Interviewer: The binder covers a patch of strands and loops, mixing hydrophobic and charged side chains, on a bacterial protein annotated as yeast cell wall synthesis Kre9/Knh1-like N-terminal domain-containing protein.

The target sequence is: MTIKKIALLIMLTLALQAGDSYIRIEFPNGGEVLQTGSQVRIQWRSLGANGNVAILLFKSGEQYAIIAESTPNSGAYEWKITAAMPDSGQYRLRICLLKDLRVNDFSDRDFAIKK

The starting antibody Fv is: VH: QVQLQESGPGLVKPSETLSLTCTVSGGSISTSGIFGGWIRQPPGKGLEWIGSILDIENINYNPSLKSRVTISVDTSKNQFSLKMNSMTAADTAVYYCARIMIDFGNPRSDKYSLVFDYWGQGTLVTVSS VL: QSALTQPPSVSGAPGQRVAISCTGSSAKIEDIGQIHWYQQLPRTAPKLLIYGNYKRPSGVPDRFSGSQSGTSASLVITGLQPEDEADYFCQSFDNSTGVVVFGTGTKVTVL

Co-folded model of the target and the binder:
């Protein structure tokens, strides 16, 4: 095995590891209408993302609240939406891996929270 | 109200280790994680970041201090701590703990920043023989 | 390794506008990223004043504003008041290293 083939294999292995790590939000991921005061199950899938995640709430393009500061990456989180949550159709989530914040996902479209 | 309070000795002898603890209270019932950092200010001078913790596997230190600083967390007590070895007179400063908010900025940004949104009152540490 | 440079002091009369710049020293970096600002009243801890270049936390008066042009950031105080006499620090964060840098600090004096 030549030195060039070994270097190519090392680079391919590094690229595969980087391409394998992801988080993908499944719900809410856009178009949903949720109610204040209700409890919903946030759901996501992941690969190569062992550890704890944070779950962040965005409103109108700005970071608005922290849903979870640190929770196991189990693929689900029970979110109790406060009754005081402002009515809006412009909410999104971000879920990020705390040990490597570059591994994250932002929900694909806006969802609504209303009374 | 989130509140932070530093605790530890105000006087340290040269070459000894400083040990400080930050207790976080008054926030929402925590989810067992604490985002925190340590910043110091020598008398009459500016702010110097010491280090930050976002997770047990995500701790970052000021490169100039890294060889002698350790930051740790005790989630059962809502505390995070600073140890700094080999103290000298140049390390005399007010030491602050602060809570970190992660700011991703715009939704399309791949970049994030750390913001110190709540600070303790600070504790003066004097290094003197 | 460059600190963020600020003027050592600025001054103004009550009601006037003052501006504080924040730039990378010898900067090869023309975009200094998201900048946060802290106010430190005499003998007190710093307090968050502006984050993400322009965002104002709840309770910060709207006479404080921030902006960034890509080569520097600016904190502006309009309608200057005696209680604004304090030290002001900018702060950046390097995504690649996880390093936080504070600016050199600016003393605002109200005449």
């Amino acid at each position: 095995m030549t030195i060039k083939k070994i270097a190519l294999l090392i680079m391919l292995t590094l690229a595969l590891q980087a391409g394998d790590s992801y988080i993908r939000i499944e719900f809410p991921n856009g178009g949903e209408v949720l109610q204040t005061g209700s409890q919903v199950r946030i759901q996501w899938r992941s690969l190569g993302a062992n550890g704890n995640v944070a779950i962040l709430l965005f409103k109108s393009g700005e970071q608005y609240a922290i849903i979870a500061e640190s929770t196991p990456n189990s693929g689900a989180y029970e979110w109790k939406i406060t009754a005081a949550m402002p009515d809006s159709g412009q909410y999104r989530l971000r879920i990020c891996l705390l040990k490597d914040l570059r591994v994250n996902d932002f929900s694909d479209r806006d969802f609504a929270i209303k009374k | 109200q989130v509140q932070l309070q530093e605790s530890g000795p105000g006087l340290v002898k040269p070459s000894e280790t400083l040990s400080l603890t930050c207790t976080v209270s008054g926030g929402s019932i925590s989810t067992s994680g604490i985002f925190g950092g340590w910043i110091r200010q020598p008398p009459g001078k500016g702010l110097e970041w010491i280090g930050s913790i976002l997770d047990i596997e995500n701790i970052n230190y000021n490169p100039s201090l890294k060889s002698r600083v350790t930051i740790s967390v005790d989630t059962s007590k809502n505390q995070f701590s600073l140890k700094m070895n080999s103290m000298t007179a140049a390390d005399t400063a007010v030491y602050y703990c602060a809570r970190i908010m992660i700011d991703f900025g715009n939704p399309r940004s791949d970049k994030y920043s750390l913001v110190f949104d709540y600070w303790g009152q600070g504790t003066l540490v004097t290094v003197s023989s | 390794q460059s600190a963020l440079t600020q003027p050592p002091s600025v001054s103004g009369a009550p009601g006037q506008r003052v501006a504080i710049s924040c730039t990378g020293s010898s900067a090869k970096i023309e975009d200094i990223g998201q900048i946060h600002w802290y106010q430190q009243l005499p003998r007190t801890a710093p307090k968050l004043l502006i984050y993400g270049n322009y965002k104002r936390p709840s309770g910060v008066p709207d006479r404080f504003s921030g902006s960034q042009s890509g080569t520097s950031a600016s904190l502006v105080i309009t309608g200057l008041q005696p209680e604004d006499e304090a030290d002001y620090f900018c702060q950046s964060f390097d995504n690649s290293t996880g390093v936080v840098v504070f600016g050199t600090g600016t003393k605002v004096t109200v005449l």

Designer: Every structure and binding effect here is computed, and none is measured. Numbering runs sequentially along each chain, VH and VL. Each variant is compared with the parent, the best design so far.

Interviewer: Can I order VH Ile102Leu without worrying about losing binding?

Designer: Yes, binding is predicted to hold steady, and the parent stays. Either CDR-H3 residue rests against target Leu101 and hydrogen-bonds through its backbone to target Gln63, so the two similar hydrophobic side chains seem interchangeable.

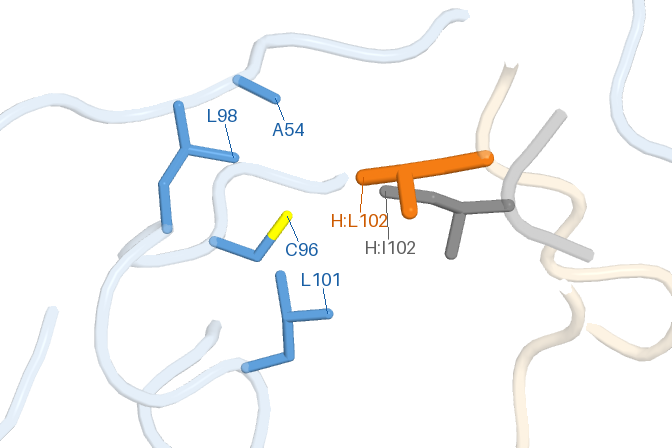
VH Ile102Leu, with the old side chain gray, the new one orange, and target Ala54, Cys96, Leu98 and Leu101 blue. In every panel, a dashed line is a polar contact in that particular model; the description keeps to bonds found in a majority of the models.

Interviewer: If we make VH Phe104Lys + Pro107Gly, do we lose affinity?

Designer: Yes, predicted affinity falls sharply. In the parent's CDR-H3, Phe104 lies against target Leu56, Arg94 and Cys96, while Pro107 meets target Gly61 and Phe106. The variant cannot be placed reliably. Lost ring contacts, a positive charge near target Arg94 and a floppier loop could all contribute.

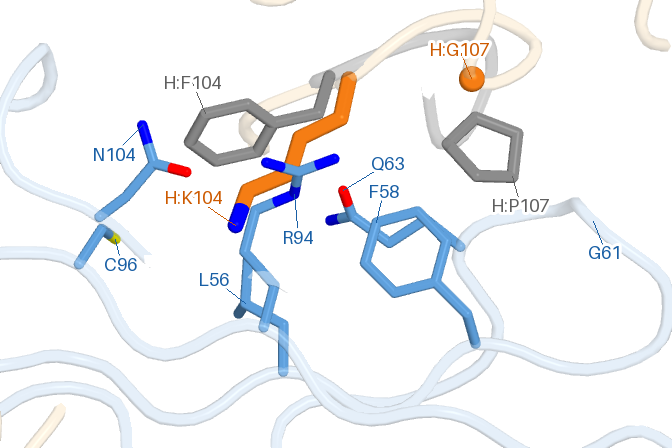
VH Phe104Lys + Pro107Gly overlaid on the parent's pose, near target Leu56, Gly61, Arg94 and Cys96.

Interviewer: In the model, does VH Phe104Gln + Asn106Ser tighten or loosen the complex?

Designer: It loosens the modelled complex greatly, leaving no dependable pose. VH Asn106 only grazes target Arg94, so I suspect the trade of an aromatic ring for polar glutamine, though the substitutions are not separated.

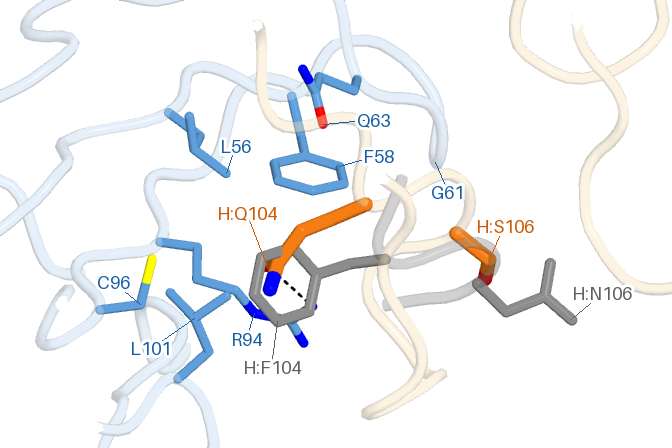
VH Phe104Gln + Asn106Ser beside target Leu56, Phe58, Arg94 and Cys96.

Interviewer: Which direction does binding move with VH Asp55Ser + VL Tyr54Ile?

Designer: Predicted binding stays flat, so neither is kept. Serine in CDR-H2 still touches target Leu98, but isoleucine in CDR-L2 cannot make tyrosine's hydrogen bond to target Glu62. The pose shifts, bringing VH Ile29 against target Tyr64 and Met85, which may offset the contacts lost.

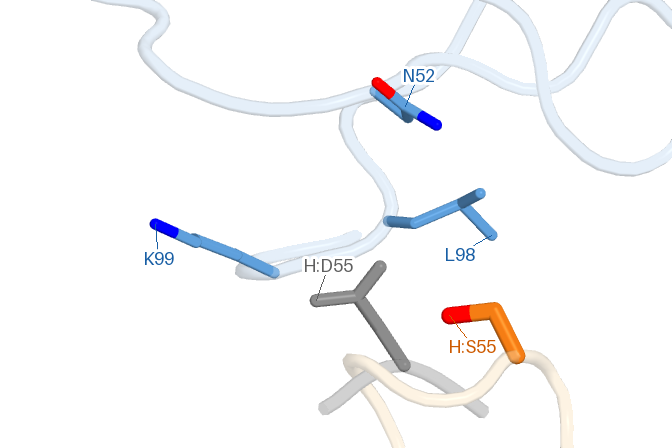
VH Asp55Ser beside target Asn52, Leu98 and Lys99.

Interviewer: Does VH Phe35Asp + Phe104Val retain, exceed or fall short of the parent's binding?

Designer: It is predicted to fall far short, with no trustworthy placement. Phe35 in CDR-H1 normally contacts target Glu69 and Leu98. Aspartate there may repel the glutamate, and valine may be too small to replace the ring at VH 104.

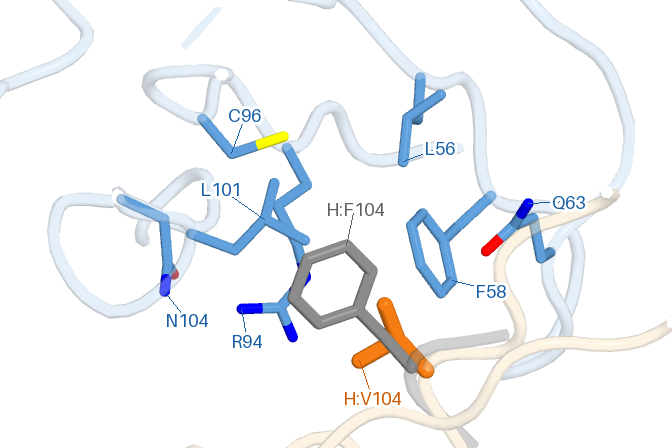
VH Phe104Val overlaid on the parent's pose, near target Leu56, Arg94 and Cys96.

Interviewer: Can I order VH Gly33Lys + Phe104Leu without risking binding?

Designer: No, binding is expected to drop steeply, and the pose is uncertain. Gly33 in CDR-H1 just brushes target Glu69 and Ser70, where lysine might crowd the loop. Leucine keeps VH 104 hydrophobic, hinting that this alone is insufficient, but either substitution could be responsible.

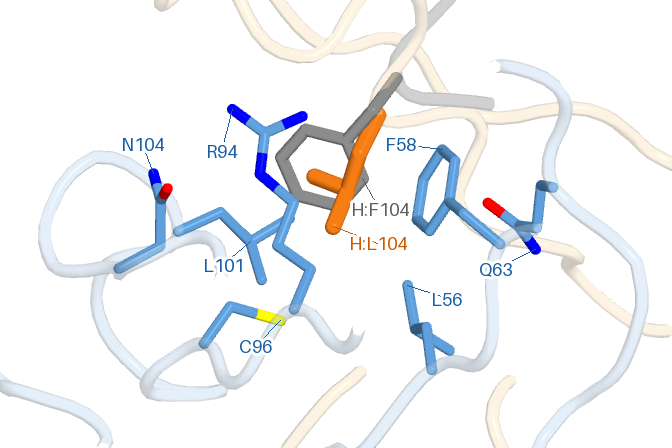
VH Phe104Leu beside target Leu56, Phe58, Arg94 and Cys96.

Interviewer: Do we lose affinity with VH Phe104Glu + Gly105Ser?

Designer: Yes, the predicted loss is large, and no reliable complex emerges. Glutamate probably suits the partly hydrophobic site poorly, despite target Arg94 nearby. VH Gly105 skims target Phe58 and Gly61, and serine could restrict the backbone there.

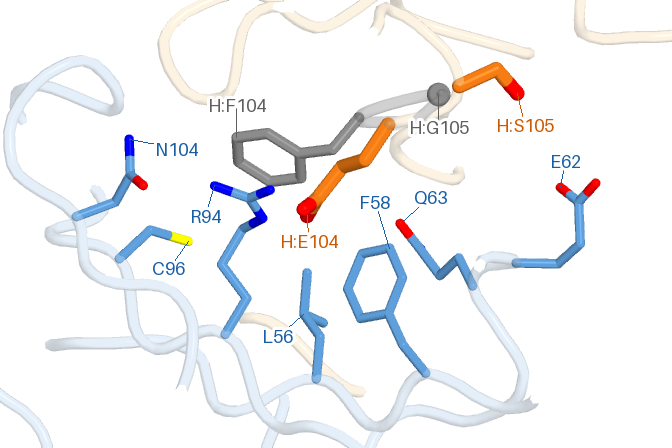
VH Phe104Glu + Gly105Ser overlaid on the parent's pose, near target Leu56, Phe58 and Arg94.

Interviewer: Does VH Phe104Trp + Pro107Ile tighten or loosen the modelled complex?

Designer: It tightens the modelled complex greatly and becomes the parent. Tryptophan keeps phenylalanine's contacts, also reaches target Phe58, Leu101 and Asn104, and hydrogen-bonds through its backbone to target Gln63. Isoleucine adds contacts with target Phe58 and Arg92, plus a backbone hydrogen bond with target Gly61. A broader ring and a backbone NH, which proline lacks, plausibly both help, but the credit belongs to the pair.

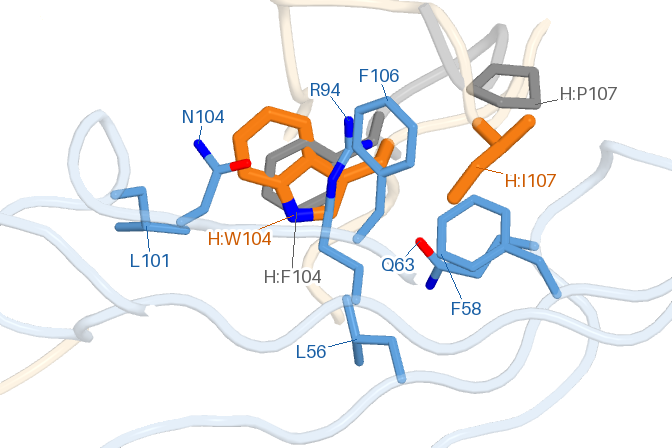
VH Phe104Trp + Pro107Ile beside target Phe58, Gln63, Arg94, Leu101 and Phe106.

Interviewer: Which way does binding move with VH Asp103Tyr?

Designer: Upward in the prediction, making this the new parent. Aspartate in CDR-H3 hardly reaches target Gln63, whereas tyrosine lies against it. That added surface, or removal of the charge, may explain the gain, even though VH Asn106 loses a hydrogen bond to target Glu62.

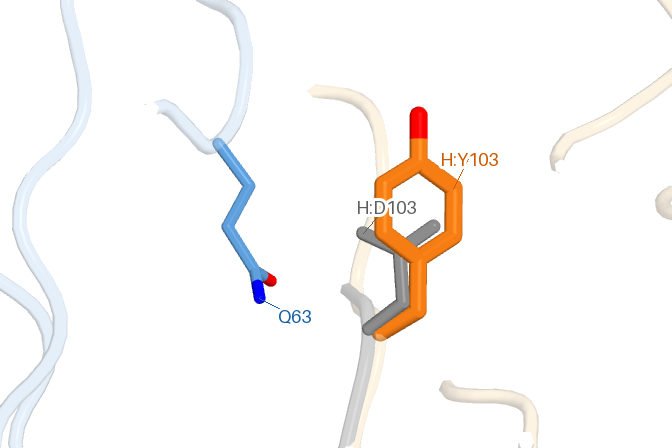
VH Asp103Tyr beside target Gln63.

Interviewer: Does VH Asn58Val + VL Lys55Ile match, beat or trail the parent?

Designer: Its predicted binding trails by a wide margin. Valine in CDR-H2 still touches target Lys99 but gives up asparagine's hydrogen bond to the backbone of target Leu98. Isoleucine in CDR-L2 loses lysine's salt bridge with target Glu62. Either missing polar link could matter.

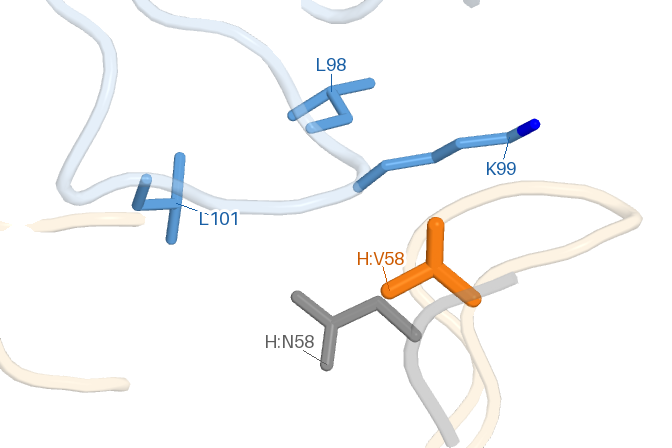
VH Asn58Val beside target Leu98, Lys99 and Leu101.

Interviewer: Can I order VL Ile32Tyr without sacrificing binding?

Designer: Yes, predicted binding is about the same, and the parent stands. Neither residue at this CDR-L1 position makes steady contact with the target.

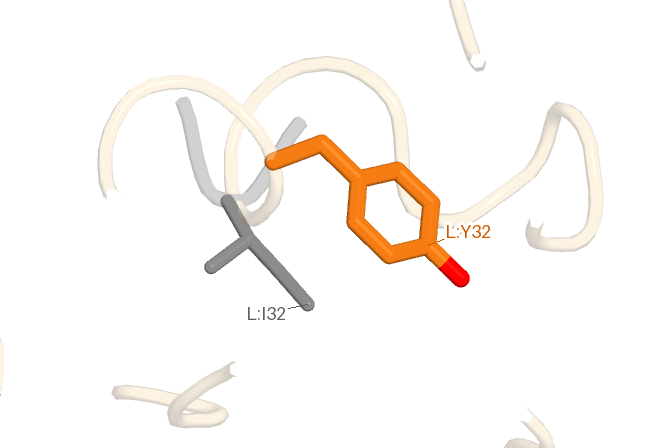
VL Ile32Tyr, with no target residue close enough to be drawn.

Interviewer: If we make VH Asp55Asn + Tyr112Gln, does affinity suffer?

Designer: Yes, computed affinity falls a long way. VH 55 trades contact with target Leu98 and Lys99 for a hydrogen bond to target Ser70. Glutamine in CDR-H3 still meets target Leu101, but without a ring, and VH Arg99 loses its salt bridge with target Glu69. Less favorable charge pairing or less aromatic surface could be the cause.

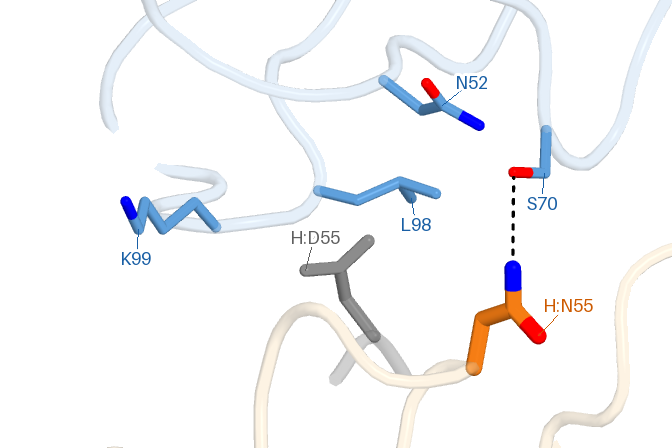
VH Asp55Asn beside target Asn52, Ser70, Leu98 and Lys99.

Interviewer: Is the complex tighter or looser with VH Tyr103Phe + Asn106Arg?

Designer: Neither, according to the model, so the parent remains. Phenylalanine still rests on target Gln63, suggesting the hydroxyl is dispensable. Arginine gives up asparagine's hydrogen bond to the backbone of target Gly61 and makes only glancing contacts, with no evident net cost.

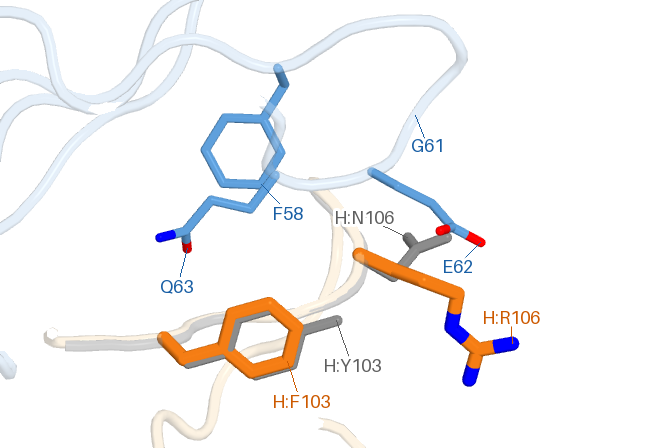
VH Tyr103Phe + Asn106Arg beside target Phe58, Gly61, Glu62 and Gln63.

Interviewer: Where does binding go with VH Tyr103Leu?

Designer: Predicted binding stays level, and tyrosine is kept. Leucine also contacts target Gln63, so a sizeable uncharged side chain seems enough. VH Gly105 and Ile107 lose backbone hydrogen bonds to the target, and the contacts do not explain why that is tolerated.

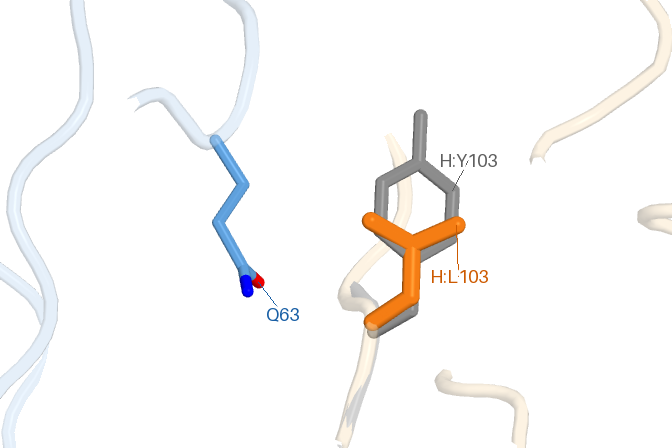
VH Tyr103Leu beside target Gln63.

Interviewer: Does VH Phe35Arg + VL Lys55Thr retain, exceed or fall short of the parent's binding?

Designer: It is predicted to retain it, and is not carried forward. Arginine replaces the ring's contacts with a salt bridge to target Glu69, while VH Arg99 loses its own. Threonine drops the bridge to target Glu62. That points toward VH Asn58Val as the likelier problem in its pairing with VL Lys55Ile, though arginine could be compensating here.

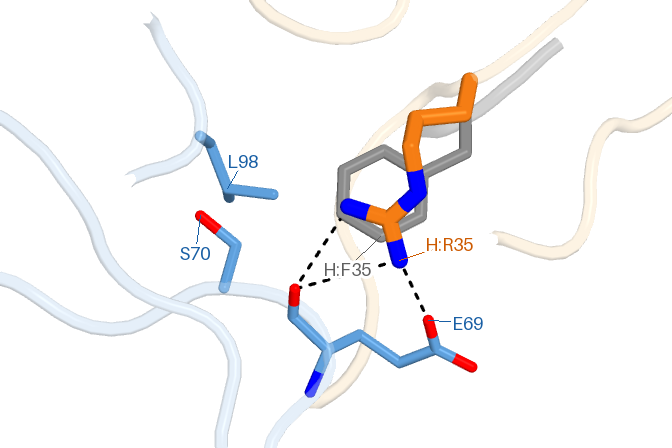
VH Phe35Arg beside target Glu69, Ser70 and Leu98.

Interviewer: Can I order VH Phe35Leu + Asn106Tyr without fear of losing binding?

Designer: Yes, binding is expected to improve, and both substitutions are kept. Leucine still contacts target Glu69 and Leu98 and adds a hydrogen bond from its backbone to that glutamate. Tyrosine leans on target Glu62 in place of the bond to target Gly61. VH Ser32 gains contacts with target Asn52 and Pro72, while VH Trp104 loses target Leu56. A better-seated CDR-H1 may help, but neither substitution is isolated.

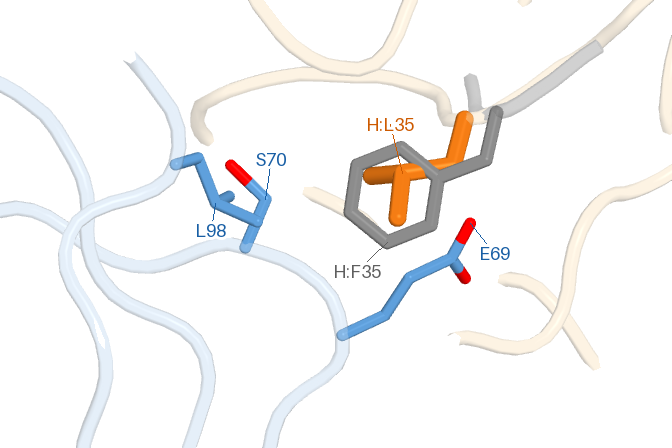
VH Phe35Leu beside target Glu69, Ser70 and Leu98.

Interviewer: Which design is best overall?

Designer: VH Phe35Leu + Asp103Tyr + Phe104Trp + Asn106Tyr + Pro107Ile, with VL unchanged. It is predicted to bind far better than the start, and its interface is modelled with confidence.

Its sequence is: VH: QVQLQESGPGLVKPSETLSLTCTVSGGSISTSGILGGWIRQPPGKGLEWIGSILDIENINYNPSLKSRVTISVDTSKNQFSLKMNSMTAADTAVYYCARIMIYWGYIRSDKYSLVFDYWGQGTLVTVSS VL: QSALTQPPSVSGAPGQRVAISCTGSSAKIEDIGQIHWYQQLPRTAPKLLIYGNYKRPSGVPDRFSGSQSGTSASLVITGLQPEDEADYFCQSFDNSTGVVVFGTGTKVTVL

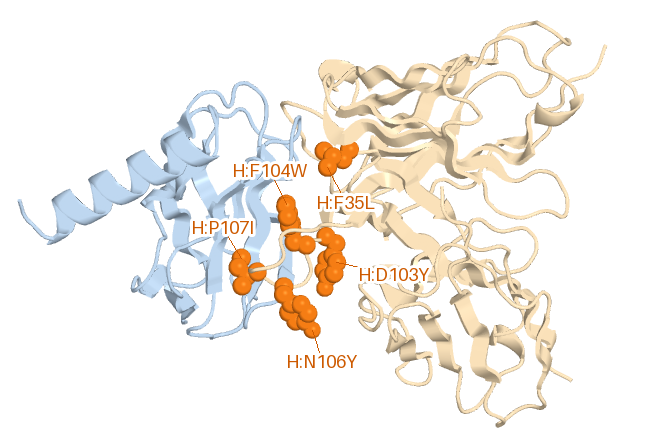
The whole final complex, with the target pale blue, the binder pale orange and side chains that differ from the start as orange spheres.

Interviewer: What does this target want from a binder?

Designer: The predictions favor an interface carried by CDR-H3. They favor a large aromatic at VH 104, with tryptophan covering target Phe58, Arg94, Cys96 and Leu101, together with isoleucine at VH 107 and backbone hydrogen bonds to target Gly61 and Gln63. VH 103 suits a bulky uncharged residue, and leucine at VH 35 with tyrosine at VH 106 is favored as a pair.

They argue against smaller, polar or charged residues at VH 104: every variant without an aromatic there fares far worse, although each carries another substitution. With the same caveat, they favor keeping VH Asp55, Asn58 and Tyr112 against the target loop from Leu98 to Leu101. The VL positions sampled appear more forgiving.